The target is an endonuclease/exonuclease/phosphatase domain-containing protein from Caerostris darwini, possibly a single domain of it: MAQLNNTIKNHNLDFISLNEPYLFDNSIINIPLNCTIVAAQPSPKAAIVIKSNLNSQHVFSNEELVIIMSEFNLQHHLIVSIYCPPSHNMDDNLDILKNYILKYNNLPCIILGDLNAKSRVWGRRDLDERGSKVLSFCHLMDLNIENTPDMPPTYSSSRGDSWIDLVITRNIEQNFSLTVSDEITNSDHNMLFVQYSPPGTNATANNSLNQNY

The starting binder is an antibody Fv, numbered sequentially along each chain: VH: EVQLQESGPSLVKPSQTLSLTCSVTGDSIGLAVISWIRKFPGNKLEYMGYILNSGNTDYHPSLKSRISITRDTSKNQHYLQLSSVTTEDTATYYCANVLFDYWGEGTLVTVSA VL: DIVLTQSPATLSVTPGDSVSLSCRASQSVSRSLHWYQQKSHESPRLLIKYASTLESGIPSRFSGSGSGTDFTLSINSVETEDFGMYFCQQSSISPETFGGGTKLEIK

Backbone model:
């Protein structure tokens, strides 16, 4: 959490998607100052940290999926943190997410998380079964995958590089950008920074990231 | 407060087209997509289908040849058409949102010669 | 189509009794099973979503359990307002399907 506080300050972040956050006694600890955390208890694997001054409403949460509705840039947004561990059947969380995207089909949506899925659409690994599921899901739900194969790996370890942390959107206006950071972290995952400033508002940069503690 | 209300004729002759309207009033933020469900005599419920904001539809396969779901976003209205009806289409017809946490009151449609 | 078999078809109880209603799926629906109540002349009301998550505004005497093919709705200490029809519904495999219902009635 100390690194998280510095990242929030250095990048002026509005909200943060966490996957596999560090837990002490089955709970997330050391919540950053002036932030609220949304996560299912006990032992969450996905969480959203959001500045306390942003208007937000809980929509759904379980161990691996957190959905909130937040108003910024004069618009309600659906904000999602999702974790799909490689050992778990992702279909359950994708089905839940599908239903909420349909329920709020008229809202812009930002989905961030480690999906443990591979495709040459967003990275430099061959399509796998999980990647096929993600592509099918995005096609059916009219979602855009913001990652491109030209970006740095989102995961690096002694076993190699992978592109498994995704940013997926729906109805996001112009002035949206995604970067994969090379900043040193305490994780094998790189941080992903999102910058979003929709038309008709003050030029406000809204930054979010997927961060596995 | 959110309300869903079905309307349309209560009696339809065999071989005709059943036409119903679902009107959505109040705060509709969680009601972007409206599904149609029917309840037969004997308490059997059947999902029928929905239409997305894009215009794409999802229909129950058994109804696909006879069903048409449309909408008018300016009126907050959704429409169901079921062609070539038989007495087996006699049911109470509901509209509901996708997660089925908001339901209309339902309207009984009888198909009888 | 996934067949959801609810049992018993009718359950007669006295207020204050605790009851369990069964829903069995013809193949796994994982946790994508939901429970509804429908009273006479009313629309269905969602009680439990995703097997065990209680819908907002539903009394805590209702609970759900199960995964895969076998699911249970439990009502601890039935109240007079609980009498009516109870349906399960699956959303895992298209098309979405409903069970045949269990009627909960006063003894």
């Amino acid at each position: 959490m100390a690194q998280l506080n510095n990242t929030i300050k250095n990048h002026n972040l509005d909200f943060i998607s966490l996957n596999e956050p560090y837990l002490f006694d089955n709970s997330i600890i050391n919540i950053p100052l002036n932030c609220t955390i949304v996560a299912a208890q006990p032992s969450p694997k996905a969480a959203i940290v959001i500045k306390s001054n942003l208007n937000s409403q809980h929509v759904f949460s379980n161990e691996e999926l957190v959905i909130i509705m937040s108003e910024f840039n004069l618009q309600h947004h659906l904000i999602v943190s999702i974790y799909c561990p490689p050992s778990h059947n992702m279909d359950d969380n994708l089905d839940i997410l599908k239903n909420y995207i349909l329920k709020y089909n008229n809202l812009p949506c930002i989905i961030l998380g480690d999906l443990n899925a591979k495709s040459r659409v967003w990275g430099r690994r061959d399509l796998d079964e999980r990647g096929s599921k993600v592509l099918s899901f995005c096609h059916l739900m009219d979602l855009n995958i913001e990652n491109t194969p030209d970006m740095p790996p989102t995961y690096s370890s002694s076993r190699g590089d992978s592109w498994i942390d995704l940013v997926i959107t729906r109805n996001i206006e112009q002035n949206f950008s995604l970067t994969v950071s090379d900043e040193i972290t305490n994780s094998d995952h790189n941080m992903l920074f999102v910058q979003y400033s929709p038309p008709g508002t003050n030029a406000t940069a809204n930054n979010s990231l997927n961060q596995n503690y | 407060e959110v309300q869903l209300q079905e309307s349309g004729p209560s009696l339809v002759k065999p071989s005709q087209t059943l036409s119903l309207t679902c009107s959505v009033t109040g705060d509709s933020i969680g009601l972007a997509v409206i599904s149609w469900i029917r309840k037969f005599p004997g308490n059997k419920l059947e999902y029928m289908g929905y239409i997305l904001n894009s215009g794409n539809t999802d229909y129950h396969p058994s109804l696909k040849s006879r069903i048409s779901i449309t909408r008018d976003t300016s009126k907050n209205q959704h429409y169901l058409q079921l062609s070539s009806v038989t007495t087996e289409d006699t049911a109470t017809y509901y509209c509901a949102n996708v997660l089925f946490d908001y339901w209309g009151e339902g309207t009984l449609v009888t198909v009888s010669a | 189509d996934i067949v959801l078999t609810q049992s018993p078809a009718t359950l007669s109880v006295t207020p204050g009794d605790s009851v369990s209603l069964s829903c069995r799926a013809s193949q796994s629906v994982s946790r994508s099973l939901h429970w509804y109540q429908q009273k006479s002349h009313e629309s269905p009301r969602l009680l439990i979503k995703y097997a065990s998550t209680l819908e907002s505004g539903i009394p805590s005497r209702f609970s759900g359990s199960g995964s895969g093919t076998d699911f249970t709705l439990s009502i601890n200490s039935v109240e007079t307002e609980d009498f009516g029809m109870y349906f399960c519904q699956q959303s895992s495999i298209s098309p979405e399907t409903f069970g045949g219902g269990t009627k909960l009635e006063i003894k």

The site centers on a helical stretch of the target, Asp91 to Lys103, and the following loop, Tyr104 to Leu107, with strand residues alongside. The light chain meets the acidic start of the helix, and the heavy chain covers its end and the loop. All structures and binding effects here are computed, not measured. Each mutant is compared with the parent sequence, meaning the best design so far.

## Heavy Ala32→Ile

Benchmarked against the parent sequence, heavy Ala32→Ile ranks far lower for predicted binding. Alanine packs against target Asn105 and Asn106, whereas the mutant has no reliable placement on the target. A branched side chain probably needs more room than this position offers.

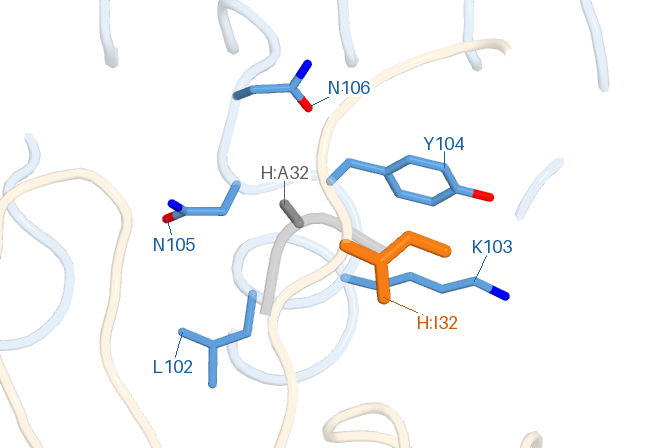
Heavy Ala32→Ile near target Asn105 and Asn106, with the old side chain gray, the new one orange and target residues blue. Each close-up shows one of several predicted models, with close polar atoms joined by dashes; some don't hold up in repeat predictions, and the text doesn't count them.

## Light Ser30→Arg

Should light Ser30→Arg be made, recognition of the target is predicted to improve. Serine hydrogen-bonds to target Asp92. Arginine forms salt bridges with Asp92 and Asp95 and packs against target Asp91, so a long, positive side chain seems to suit this acidic patch. The substitution is kept.

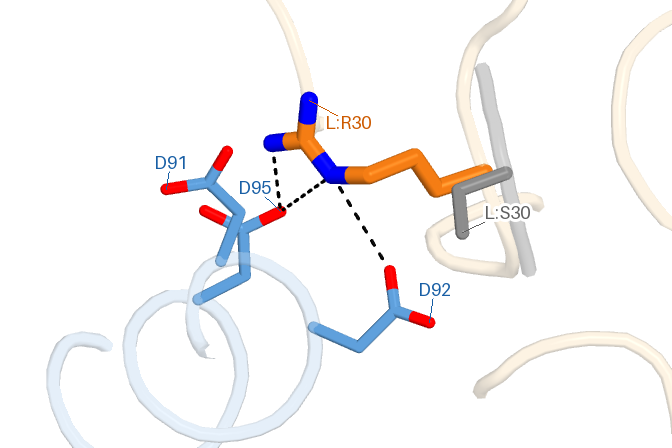
Light Ser30→Arg with target Asp91, Asp92 and Asp95.

## Light Ser91→Asp

In this model, light Ser91→Asp appears to leave the antibody better at binding. Serine only grazes target Asn99, while aspartate hydrogen-bonds to it, plausibly because a carboxylate is a good acceptor for the amide. Heavy Asn53 also gains packing against target Asn106. This mutant becomes the parent sequence.

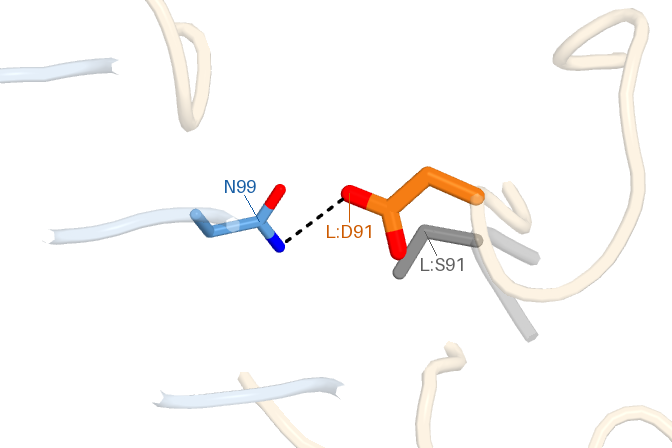
Light Ser91→Asp with target Asn99.

## Heavy Gly30→Pro

Heavy Gly30→Pro is a predicted loss for binding. Glycine brushes target Lys103 and Tyr104. The mutant gains a backbone hydrogen bond to target Asn106, and heavy Leu99 reaches Lys103, but heavy Val98 leaves target Asn99. Proline may restrict a loop that needs glycine's freedom, so glycine stays.

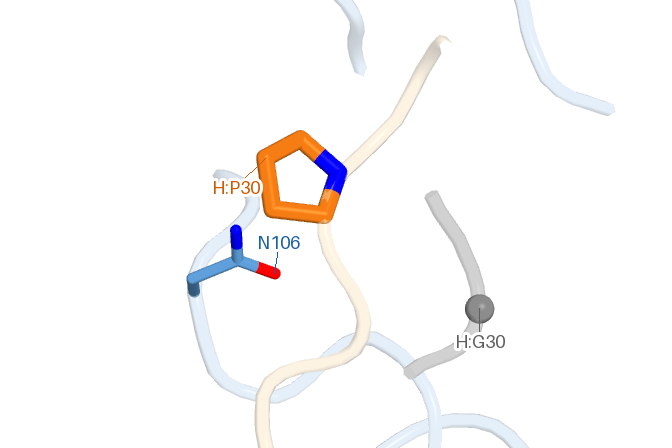
Heavy Gly30→Pro with target Asn106, the old binder laid onto the new pose.

## Light Tyr50→Arg

The light Tyr50→Arg mutant ranks about level with the parent sequence for predicted binding. Arginine keeps tyrosine's packing on target Ile96 but loses its hydrogen bond to Asn99. Heavy Val98 and Leu99 lose some contacts, while heavy Ser54 and Asn56 gain hydrogen bonds to target Asp142. These changes may cancel, and tyrosine stays.

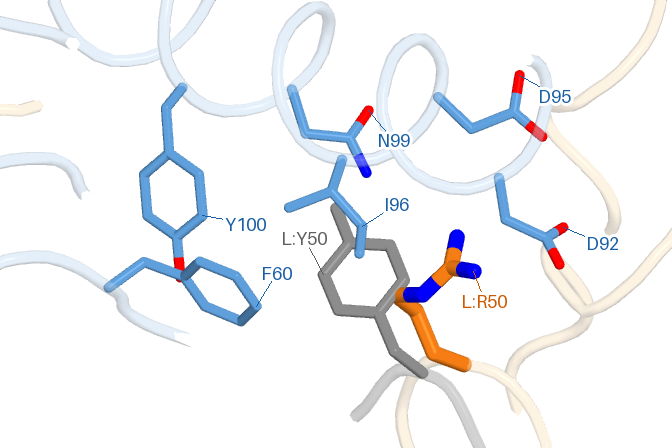
Light Tyr50→Arg among target residues including Ile96, Asn99 and Tyr100.

## Heavy Ile29→Lys and light Asp91→Ser

With heavy Ile29→Lys and light Asp91→Ser, recognition is expected to deteriorate sharply. No dependable pose emerges. The pair puts a charge where isoleucine packs against target Met69, His76 and Tyr104, and removes the aspartate that bonds to Asn99. Either could contribute, and neither is kept.

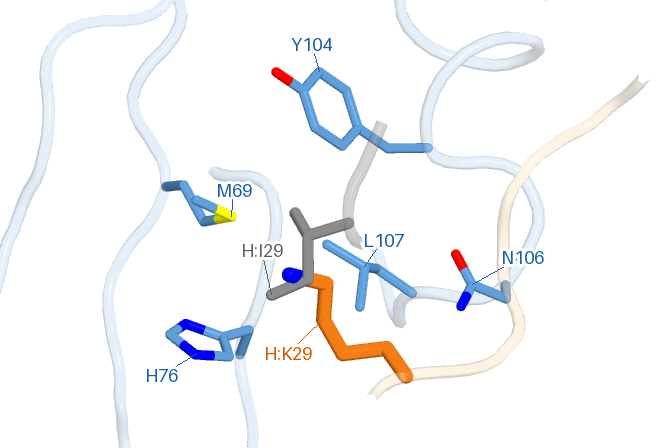
Heavy Ile29→Lys near target Met69, His76 and Tyr104, the mutant laid onto the earlier pose.

## Heavy Leu99→Tyr

Heavy Leu99→Tyr appears to leave the modelled antibody much worse at binding. Leucine lies against target Asn99 and Tyr100, but with tyrosine the complex cannot be placed with confidence. A rigid ring may be too bulky against the helix. Leucine stays.

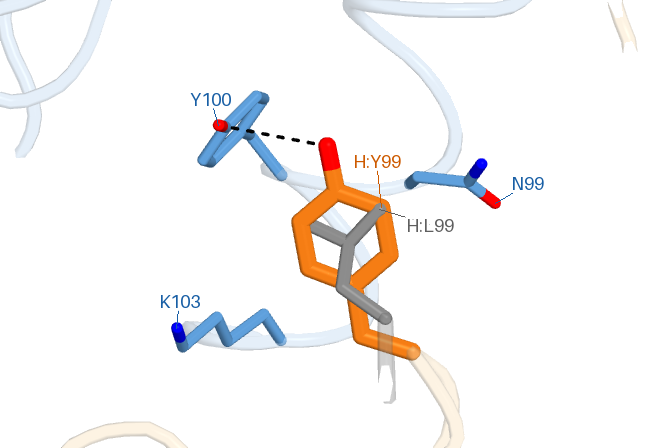
Heavy Leu99→Tyr with target Asn99, Tyr100 and Lys103.

## Heavy Asn53→Tyr and Asp101→Glu

Together, heavy Asn53→Tyr and Asp101→Glu are a predicted gain for binding. Tyrosine preserves the backbone hydrogen bond to target Asn105 and packs on that residue as well as Asn106. The longer glutamate keeps the salt bridge to target Lys103 and adds packing against it. Among other shifts, light Tyr50 reaches target Phe60 and light Asp91 gains a backbone hydrogen bond with target Lys98. The credit cannot be divided, and both substitutions carry forward.

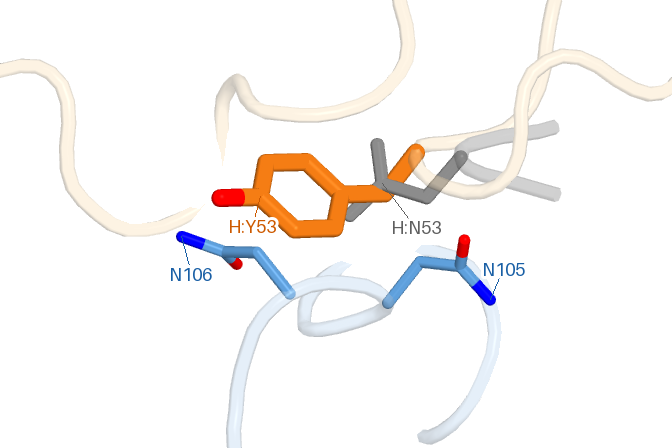
Heavy Asn53→Tyr with target Asn105 and Asn106.

## Heavy Leu99→Met

Against the new parent sequence, heavy Leu99→Met ranks about equally for predicted binding. Methionine packs against the same target residues, Asn99, Tyr100 and Lys103, although light Asp91 loses its bond with Lys98. A flexible, nonpolar chain of similar size seems to fit, but leucine is retained.

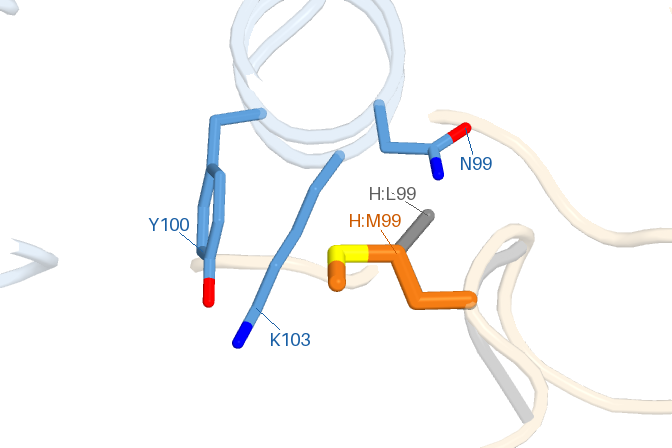
Heavy Leu99→Met with target Asn99, Tyr100 and Lys103.

## Heavy Gly30→Glu and light Ser32→Arg

Should heavy Gly30→Glu and light Ser32→Arg be combined, predicted recognition falls steeply. The model finds no convincing complex. Glycine sits beside target Lys103 and serine hydrogen-bonds to target Asp95, so both new charges look complementary, yet either larger side chain may lack room. Both are discarded.

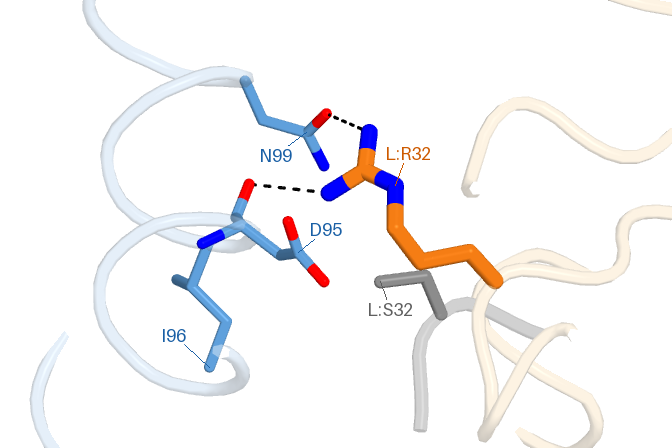
Light Ser32→Arg with target Asp95, Ile96 and Asn99.

## Heavy Leu99→Ser and light Arg30→Tyr

In this model, heavy Leu99→Ser with light Arg30→Tyr leaves the antibody far worse at binding. The pose becomes uncertain. Serine offers little of leucine's surface against the target helix, and tyrosine cannot replace arginine's salt bridge to target Asp95. Either could be responsible, and the parent sequence stands.

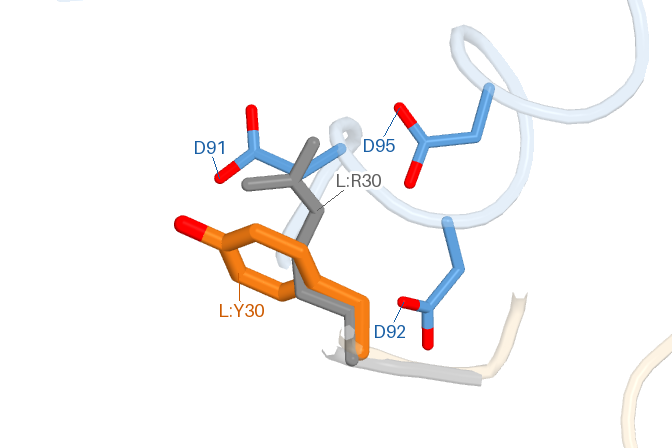
Light Arg30→Tyr near target Asp91, Asp92 and Asp95, the mutant laid onto the earlier pose.

## Heavy Leu31→Glu and Leu99→Phe

Heavy Leu31→Glu with Leu99→Phe is a large loss for computed binding. The contacts do not explain it: glutamate turns a glancing contact with target Lys103 into a salt bridge and packs on Tyr104, while phenylalanine keeps leucine's partners. The earlier tyrosine result casts suspicion on a ring at heavy position 99, without isolating it here. Neither is kept.

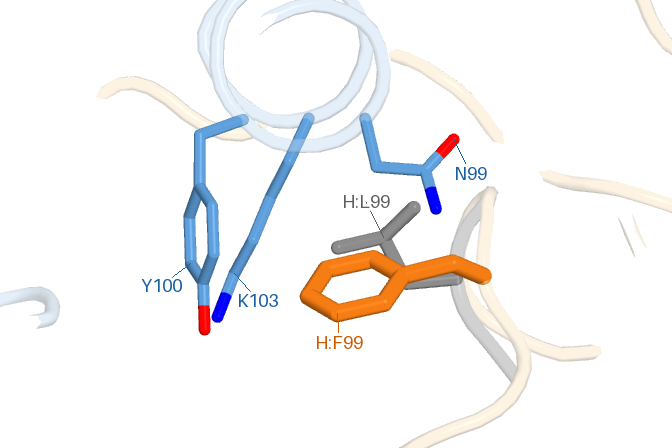
Heavy Leu99→Phe with target Asn99, Tyr100 and Lys103.

## Heavy Ser54→Asp and light Thr53→Ile

Benchmarked against the parent sequence, heavy Ser54→Asp with light Thr53→Ile ranks higher for predicted binding. Aspartate, like serine, scarcely meets target Asn105. Isoleucine packs against target Phe60, where threonine had no consistent contact. That hydrophobic pairing is a plausible cause, though it is not tested alone. Both enter the parent sequence.

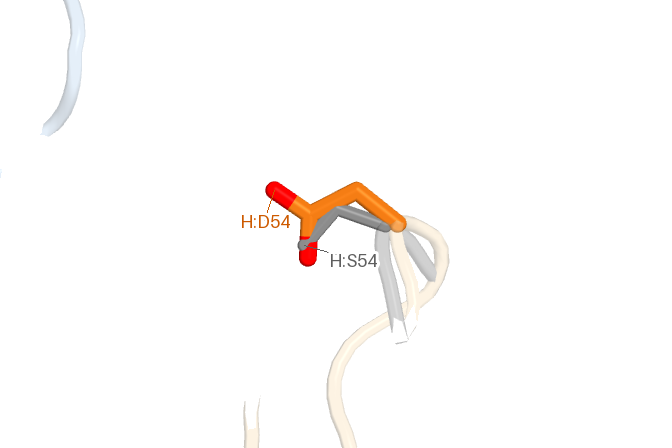
Heavy Ser54→Asp, with no target residue close enough to be drawn.

## Heavy Leu52→Ile and light Asp91→Ser

With heavy Leu52→Ile and light Asp91→Ser, recognition is predicted to deteriorate greatly. Isoleucine still packs on target Asn105, and serine hydrogen-bonds to Asn99 but loses the backbone bond with Lys98. The methionine mutant lost that bond without penalty, so contacts explain little. Giving up aspartate may matter, given its earlier benefit, but so may isoleucine's branching. Both are dropped.

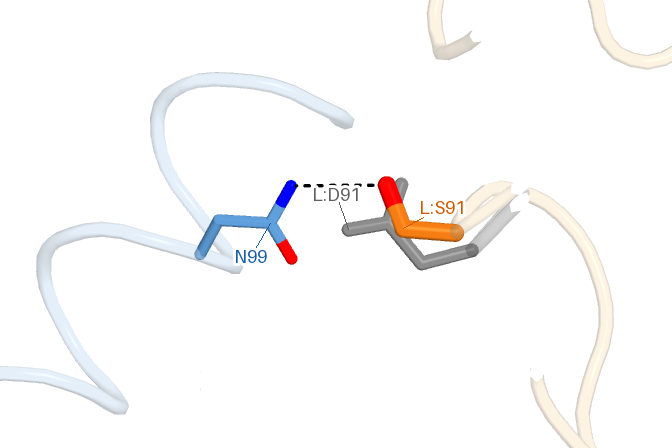
Light Asp91→Ser with target Asn99.

## Heavy Tyr53→Phe and light Ser32→Thr

Heavy Tyr53→Phe with light Ser32→Thr appears to leave modelled binding no better or worse. Phenylalanine keeps the packing on target Asn105 and Asn106 and the backbone bond, suggesting that tyrosine's hydroxyl is dispensable. Threonine preserves serine's hydrogen bond to target Asp95. The parent sequence is unchanged.

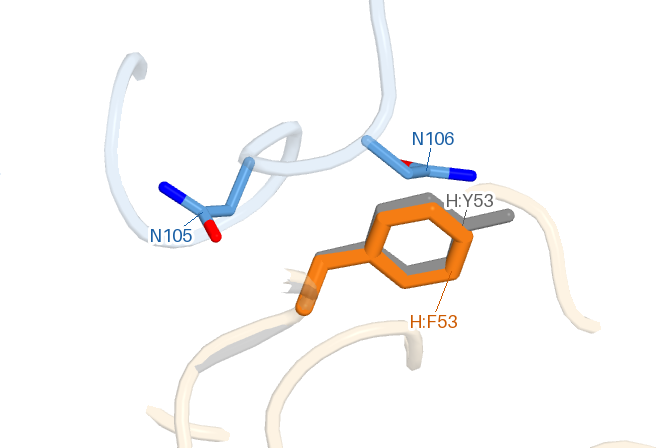
Heavy Tyr53→Phe with target Asn105 and Asn106.

## Heavy Ile29→Thr and Tyr53→Phe

Heavy Ile29→Thr with Tyr53→Phe is roughly binding-neutral in the prediction. Phenylalanine again preserves tyrosine's contacts. Threonine holds on to target Met69 but gives up His76, Tyr104 and Leu107, so isoleucine's wider packing seems not to be essential. Neither substitution is adopted.

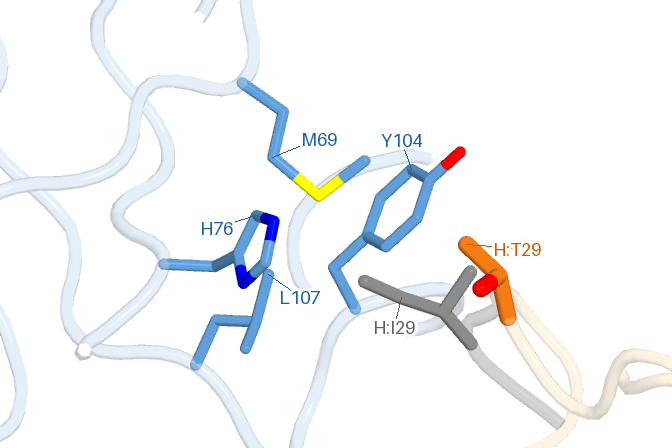
Heavy Ile29→Thr with target Met69, His76, Tyr104 and Leu107.

## Heavy Gly30→Gln and light Ser32→Arg

The mutant carrying heavy Gly30→Gln and light Ser32→Arg ranks far below the parent sequence for predicted binding. It yields no trustworthy pose, as with the glutamate pair, so a negative charge at heavy position 30 cannot explain both results. Arginine may crowd target Asp95, where serine fits, or replacing glycine may disturb the heavy loop. Neither is kept.

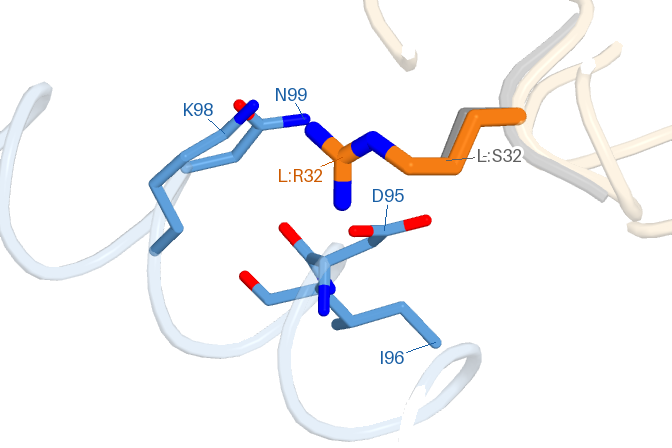
Light Ser32→Arg near target Asp95, Ile96, Lys98 and Asn99, the mutant laid onto the earlier pose.

## What this target wants from a binder

The best design carries heavy Asn53→Tyr, Ser54→Asp and Asp101→Glu with light Ser30→Arg, Thr53→Ile and Ser91→Asp. Its predicted binding is far better than the starting antibody's, and its modelled interface is confident.

Its sequence is: VH: EVQLQESGPSLVKPSQTLSLTCSVTGDSIGLAVISWIRKFPGNKLEYMGYILYDGNTDYHPSLKSRISITRDTSKNQHYLQLSSVTTEDTATYYCANVLFEYWGEGTLVTVSA VL: DIVLTQSPATLSVTPGDSVSLSCRASQSVRRSLHWYQQKSHESPRLLIKYASILESGIPSRFSGSGSGTDFTLSINSVETEDFGMYFCQQDSISPETFGGGTKLEIK

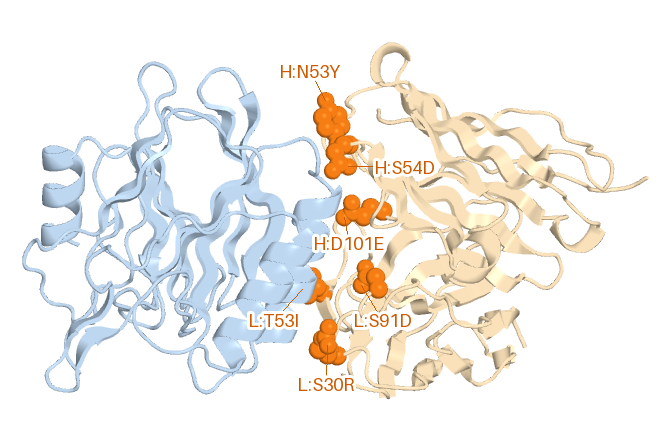
The final complex, target pale blue and binder pale orange, with side chains that differ from the start as orange spheres.

On the light chain, the predictions favor arginine at 30 against the target's acidic patch and aspartate at 91 facing target Asn99, each supported by a single substitution. Serine or threonine at 32 serves target Asp95, while Tyr50 and Ile53 cover target Phe60.

On the heavy chain, they favor leucine or methionine at 99 against the helix, an acidic residue at 101 for target Lys103, and an aromatic ring at 53 over target Asn105 and Asn106. The evidence for the last two, as for light Ile53, comes from paired substitutions. Heavy 29 accepts isoleucine or threonine beside target Met69.

The predictions argue against isoleucine at heavy 32, proline at heavy 30 and tyrosine at heavy 99. Less certainly, they warn against other replacements of heavy Gly30, lysine at heavy 29, phenylalanine or serine at heavy 99, and arginine at light 32. Complementary charge seems to help only where the side chain also fits.